Target, a winged helix DNA-binding protein from Alphaproteobacteria: MSRNANDKIWDVILFIGLHDSSAVPLASSDIFLGTELPKRTVIRIIDKLETLNVVKKTTDTQDRRVTRVQFTPVFTRLFDRHLEECFGQQLELFRGFL

Starting nanobody, numbered sequentially along its chain: QVQLQESGGGLVQAGGSLRLSCAASGRDFFIFNMGWYRQAPGKERELVATIDILGGANYADSVRGRFTIARDNAKNTVYLQMNSLNPEDTAVYYCNADVIDLDLPEGSSYWGQGTQVTVSS

The predicted pose of the binder on its target:
Amino acid sequence: MSRNANDKIWDVILFIGLHDSSAVPLASSDIFLGTELPKRTVIRIIDKLETLNVVKKTTDTQDRRVTRVQFTPVFTRLFDRHLEECFGQQLELFRGFL
Amino acid sequence: QVQLQESGGGLVQAGGSLRLSCAASGRDFFIFNMGWYRQAPGKERELVATIDILGGANYADSVRGRFTIARDNAKNTVYLQMNSLNPEDTAVYYCNADVIDLDLPEGSSYWGQGTQVTVSS
């Protein structure tokens, strides 16, 4: 079967959380390419996550056609805590592989 | 499109325990947040506990340490374990969920019909 809503939304959340870097926030195109989801689907997921205060969208300062996506500060803390609870010591190894 | 069904309410003596359940059903949806609210006669509905998709729980001060919220994502069910109940906990308890349906343009907040909890002294 194709991915259901639960799988699609989790894939987007996990992609953002595991690939979010301090230097440059992800572009929405990075997300739909990395998750292999249709552009329209990713845009809808990101918009819904924004209304839930999970992510924020910003327009790239150098190219106004580019939308940048990152976790809100509140959700970043929740996501990191969740990884620590699920993986403990393995969190450090997991992030080292990425 | 999503329906929430509470169960587990009833009459219990002070000091007792109850476990509430709220099962979500529907087609292809994603539950982001779930929570329990309560409304006593003549009072406003108030937050009791919430649990996010990551298992992070938050509690009203009046129930912290006595109530525990948990979710089972495989069953789309949230639980509220209520211990050390007192008459002030008497209320109708409502389940709430923030749901994402990718086929609909808007997100939705759904409520159950409520389950009565009565704590006798």

Nothing here was measured: every structure and outcome is a computed prediction.

## Trial 1: D101W

The binder's Asp101, in CDR3, only grazed the target's Lys48. Replacing it with tryptophan was predicted to impair binding, so the starting design remained the running best. The variant could not be placed reliably on the target. Losing a negative charge near the lysine may have mattered, as may the added bulk.

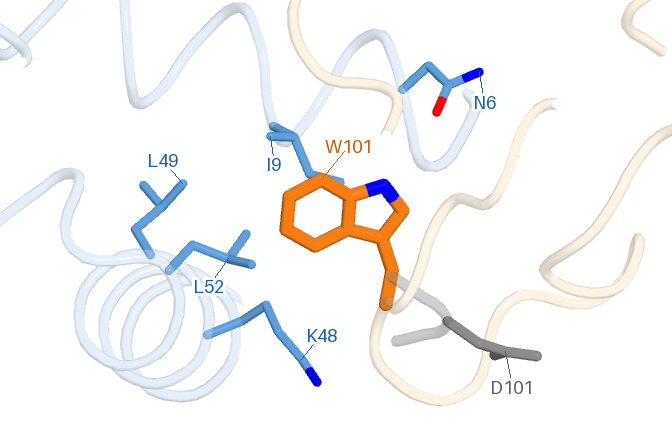
D101W near the target's Lys48 and Leu52, with the old side chain gray, the new one orange and target residues blue. Each close-up shows one of several predicted models, with close polar atoms joined by dashes; the text counts only contacts that most of the models share.

## Trial 2: F32H

Phe32, in the binder's CDR1, lay against the target's Leu52, Val54 and Phe75. With histidine there, the modelled interaction got weaker, and the change was dropped. No dependable pose emerged, but a polar ring is plausibly a poor partner for such a hydrophobic patch.

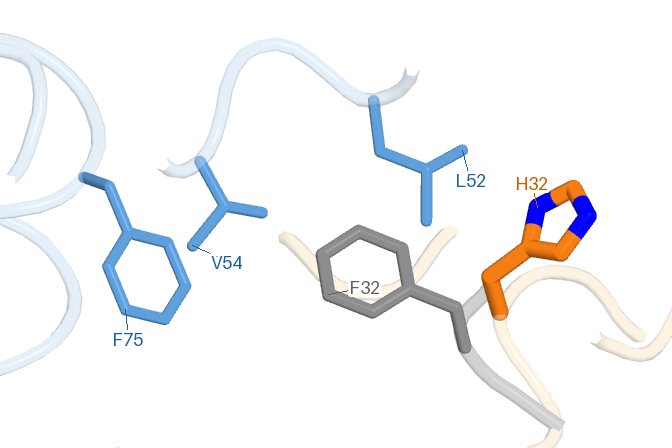
F32H beside the target's Leu52, Val54 and Phe75.

## Trial 3: F29Y

This change added a hydroxyl to the binder's Phe29, a CDR1 residue that brushed the target's Ala5 and Asn6. It was computed to be unfavorable and was not kept. The pose was uncertain, and such marginal contacts do not explain the loss.

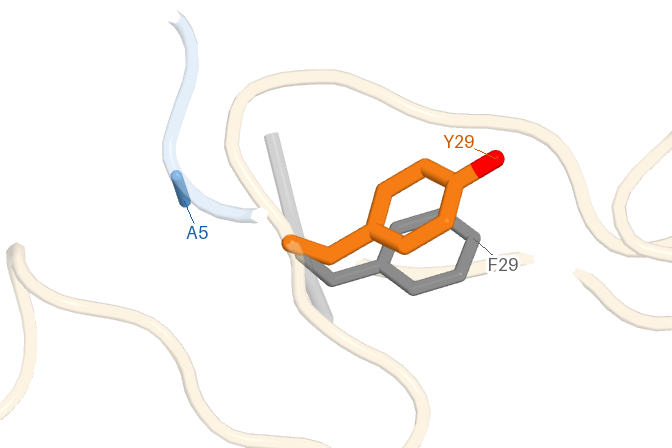
F29Y beside the target's Ala5.

## Trial 4: I53F and G56L

In the binder's CDR2, Ile53 rested on the target's Trp10, while Gly56 had no consistent partner. The double variant was expected to be a weaker binder and was set aside. Both side chains grew, but with no reliable pose and neither change tested alone in this design, the loss could not be assigned.

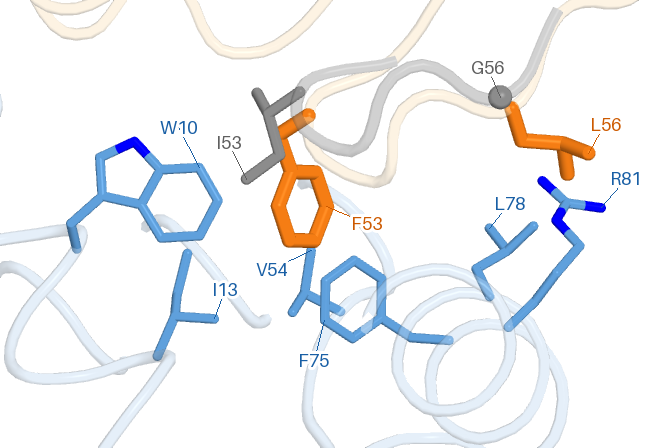
I53F and G56L, laid onto the earlier pose, near the target's Trp10, Phe75 and Leu78.

## Trial 5: D28E and L54M

The binder's Asp28, in CDR1, touched the target's Ala5 and hydrogen-bonded to its backbone. Leu54, in CDR2, sat among the target's Trp10, Phe75, Leu78, Phe79 and His82, with a backbone hydrogen bond to His82. Together the changes were predicted to impair binding, and neither was retained. The binding mode was unresolved. A longer acid might miss the hydrogen bond, or methionine might fit the pocket less well than leucine.

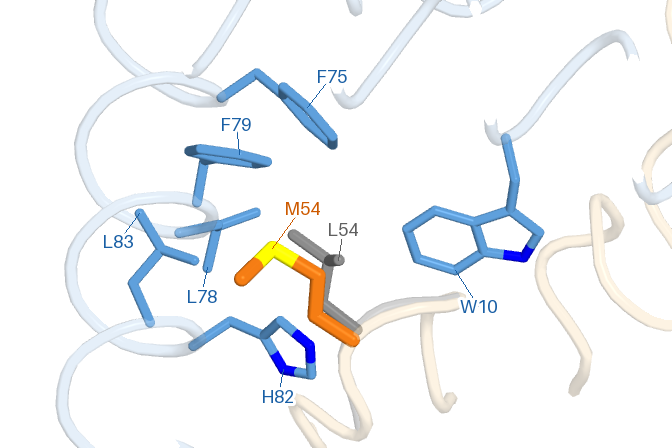
L54M, laid onto the earlier pose, among the target's Trp10, Phe75, Leu78, Phe79 and His82.

## Trial 6: P105Y

Pro105, in the binder's CDR3, made only glancing contact with the target's Lys48. Tyrosine was computed to be unfavorable, so proline stayed. The variant had no trustworthy pose. Proline may help shape the loop, where its neighbors Leu104 and Glu106 made backbone hydrogen bonds to Lys48.

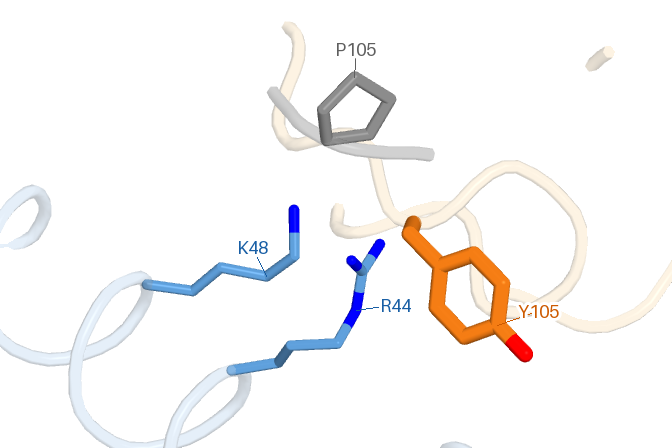
P105Y, laid onto the earlier pose, near the target's Arg44 and Lys48.

## Trial 7: L104P

The binder's Leu104 engaged the target through a backbone hydrogen bond to Lys48. The modelled interaction got weaker with proline, and the change was discarded. Its placement was unclear, but proline restricts the backbone and could have turned the bonding group away from the lysine.

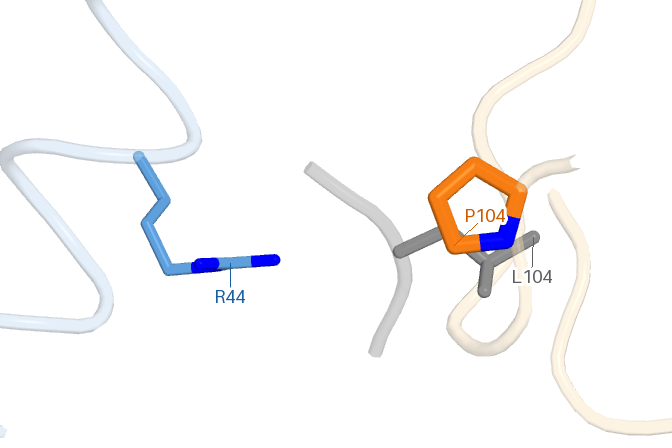
L104P, laid onto the earlier pose, near the target's Arg44.

## Trial 8: I53S

Here serine replaced the binder's Ile53, which leaned on the target's Trp10. The variant was expected to be a weaker binder, leaving the running best unchanged. It did not settle into a clear pose. A small polar side chain probably offered too little to this nonpolar surface.

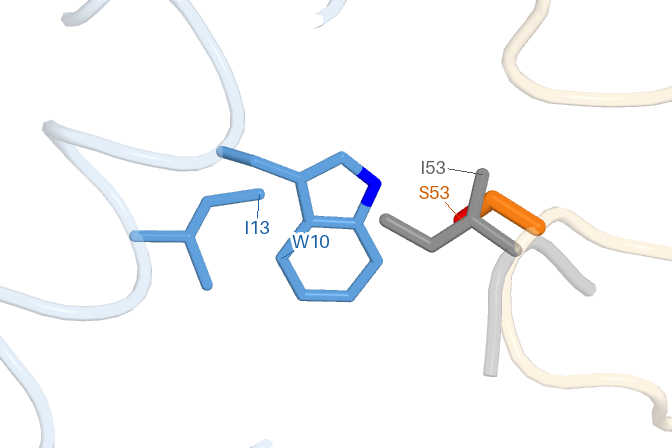
I53S beside the target's Trp10 and Ile13.

## Trial 9: P105V

The binder's Pro105, at the fringe of the target's Lys48, became valine. This change was predicted to impair binding and was dropped. The pose was again uncertain. With both a compact and a bulky replacement faring worse, proline's backbone constraint seemed more important than its size.

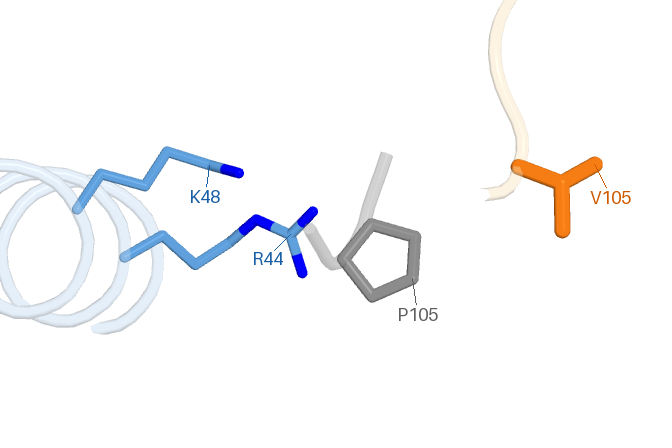
P105V, laid onto the earlier pose, near the target's Arg44 and Lys48.

## Trial 10: D52F and G56L

Neither Asp52 nor Gly56, both in the binder's CDR2, had a lasting contact with the target. The pair of changes was predicted to improve binding, and this variant became the running best. Phe52 met the target's Val54 and Phe75, and Leu56 reached Leu78, while the binder's Phe32 lost touch with Val54. Covering more hydrophobic surface was the likely benefit, although this trial could not divide the credit.

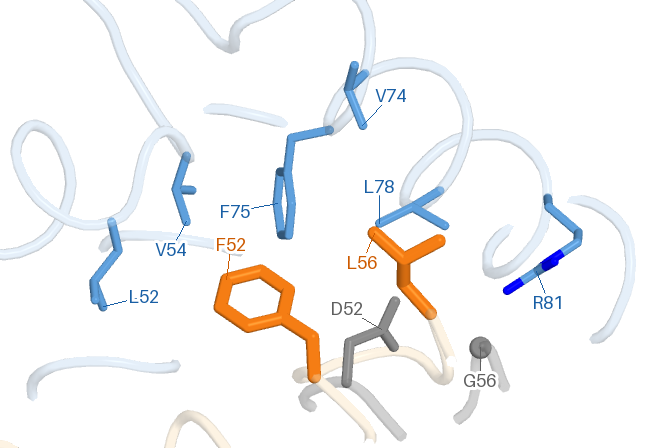
D52F and G56L near the target's Val54, Phe75 and Leu78.

## Trial 11: L54F and L102F

The binder's Leu54 occupied the pocket around the target's Trp10 and Phe79. Leu102, in CDR3, nestled against the target's Ala5, Ile9, Ile45 and Lys48, and its backbone hydrogen-bonded to Arg44. With phenylalanine at both positions, the modelled interaction got much weaker, and both leucines were kept. No credible pose was found. One or both sites may be too tight for an aromatic ring.

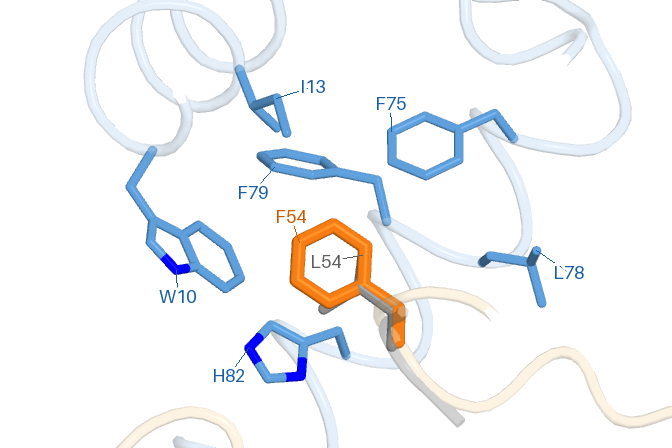
L54F among the target's Trp10, Phe75, Leu78, Phe79 and His82.

## Trial 12: I53F

In the running best, the binder's Ile53 touched the target's Trp10 and Phe75. Phenylalanine, now introduced alone, was computed to be unfavorable and was not adopted. It kept those contacts and added Ile13, but its neighbors rearranged. The binder's Phe52 traded the target's Val54 for Leu78, Phe32 regained Val54, and Leu54 lost Phe79. The ring may have gained its extra contact by unseating the rest of CDR2.

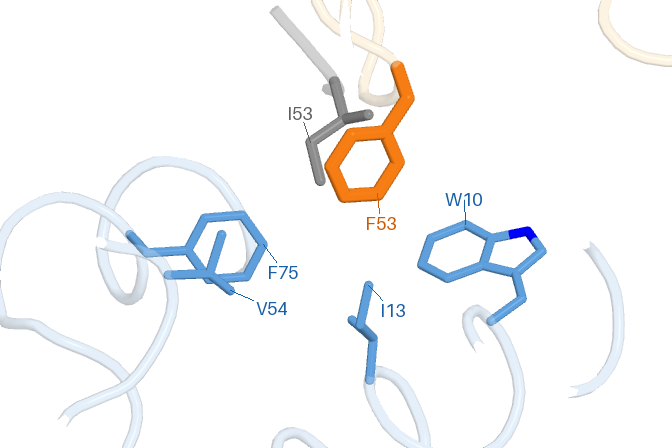
I53F beside the target's Trp10, Ile13 and Phe75.

## Trial 13: L54V and L102E

These changes shortened the binder's Leu54, in the Trp10 pocket, and put an acid in place of Leu102, against the target's Ile9 and Ile45. The variant was expected to be a far weaker binder and was rejected. Its pose was undetermined. Valine may have underfilled its pocket, and burying glutamate against isoleucines could be costly despite the nearby Lys48.

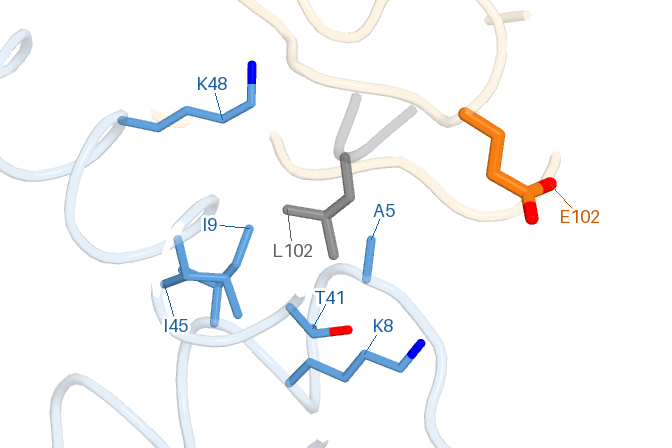
L102E, laid onto the earlier pose, near the target's Ile9, Ile45 and Lys48.

## Trial 14: L54V and L102S

The same binder leucines, facing the target's Trp10 pocket and the Ile9 and Ile45 surface, became valine and serine. This was predicted to impair binding severely, so the running best stood. Again there was no reliable pose. Glutamate's charge therefore seemed unlikely to be the whole explanation for the previous loss. The shared L54V, the removal of Leu102, or both could account for the two results.

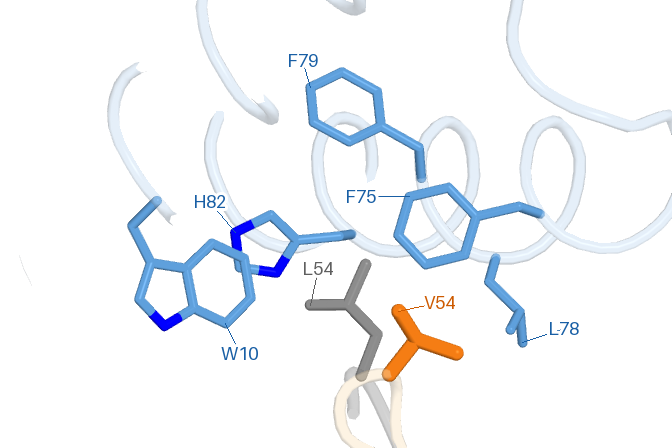
L54V, laid onto the earlier pose, among the target's Trp10, Phe75, Leu78, Phe79 and His82.

## Trial 15: F52L

The binder's Phe52 covered the target's Val54 and Phe75. With leucine, the modelled interaction got weaker, and phenylalanine was retained. The smaller side chain only skimmed the target's Leu78. The binder's Ile53 also lost Phe75, although Phe32 recovered Val54. Hydrophobicity alone was apparently not enough here, and the ring's reach and flat face probably mattered.

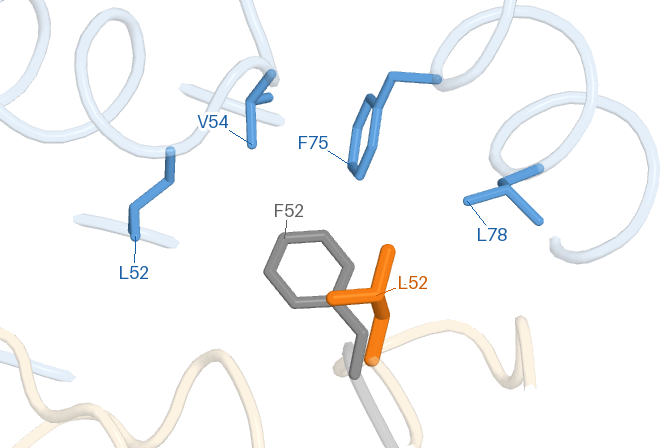
F52L near the target's Val54, Phe75 and Leu78.

## Trial 16: F32P

By this point, the binder's Phe32 rested only on the target's Leu52. Proline was computed to be favorable and was carried into the running best. It preserved that contact, while the binder's Phe52 also reached the target's Leu52 and Leu102 gained Lys8. Unlike histidine, proline offered a nonpolar ring, and its compactness may have made room for Phe52. It may also have stiffened CDR1.

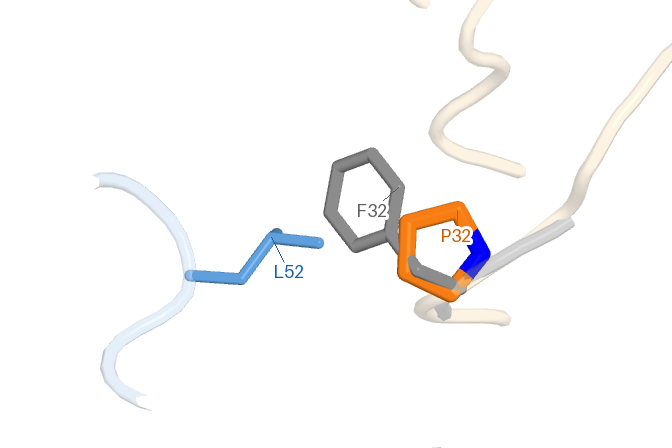
F32P beside the target's Leu52.

## Trial 17: I53L

The binder's Ile53, in contact with the target's Trp10 and Phe75, was exchanged for its isomer leucine. The variant was expected to be a stronger binder and became the running best. Leu53 kept Phe75 but gave up Trp10, so the contacts do not explain the gain. Moving the branch away from the backbone may have eased the loop's fit while keeping a medium-sized hydrophobic group.

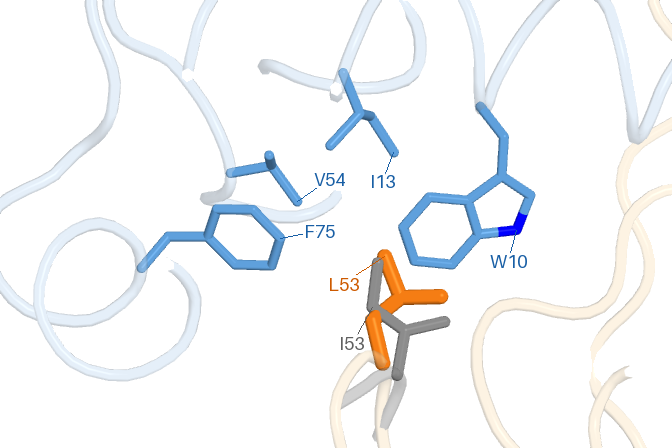
I53L near the target's Trp10 and Phe75.

## Trial 18: F52D

The binder's Phe52, now spanning the target's Leu52, Val54 and Phe75, was returned to the original aspartate. The change was computed to be strongly unfavorable and was not kept. The variant had no well-defined pose, plausibly because a small charged group left this hydrophobic patch uncovered. Leu56 was still present, so the reversal isolated Phe52 as a major contributor in this design.

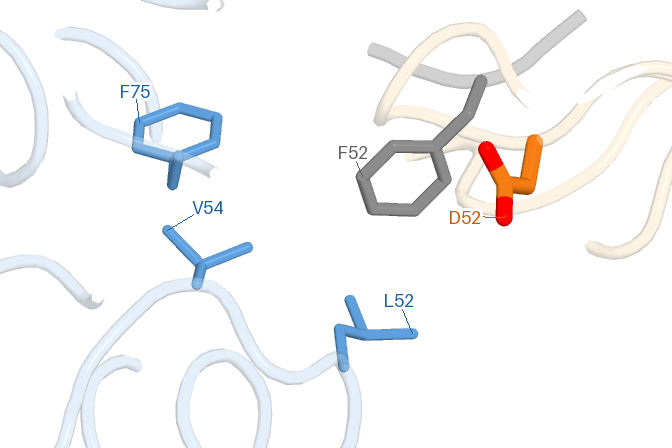
F52D beside the target's Leu52, Val54 and Phe75.

## The resulting design

The best design overall came from trial 17 and carried F32P, D52F, I53L and G56L. It was expected to be a far stronger binder than the start, and its interface was modelled with confidence.

Final sequence: QVQLQESGGGLVQAGGSLRLSCAASGRDFFIPNMGWYRQAPGKERELVATIFLLGLANYADSVRGRFTIARDNAKNTVYLQMNSLNPEDTAVYYCNADVIDLDLPEGSSYWGQGTQVTVSS

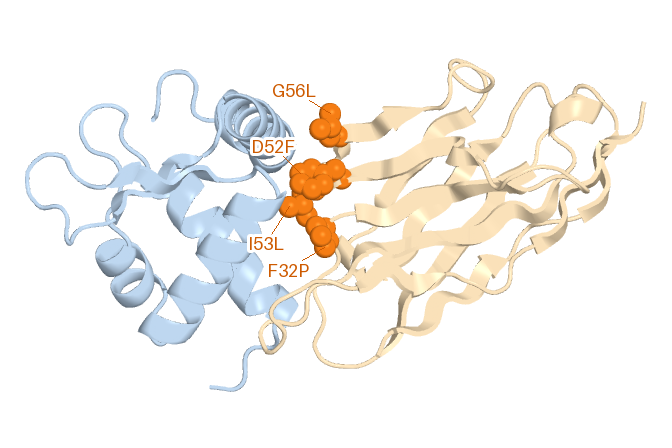
The final complex, with the target pale blue, the binder pale orange and side chains that differ from the start as orange spheres.

## What this target wants

The predictions favored hydrophobic coverage of a mostly helical face, with side-chain shape mattering at each site. Against the target's Leu52, Val54 and Phe75, they favored an aromatic ring at binder position 52, with a compact proline at 32 and leucine at 53. Leu56 covered the target's Leu78, though its own benefit was never isolated.

The binder's Leu54 filled the pocket formed by Trp10, Phe75, Leu78, Phe79 and His82, and Leu102 lay against the target's Ala5, Lys8, Ile9 and Ile45. The predictions favored keeping both, with the caveat that each was only changed alongside another residue. The binder's Phe30, on Asn6, Ile9 and Trp10, and Ile100, on Lys48 and Leu52, also carried the interface but went untested.

Hydrogen bonds completed the final model, from the binder's Asp28 to the backbone of Ala5, from the Leu54 backbone to Arg81, and from the Leu104 and Pro105 backbone to Lys48. The predictions argued against polar or charged side chains at binder positions 32, 52 and 53, an aromatic ring at 53, and adding or removing proline in the CDR3 stretch that holds the target's Lys48.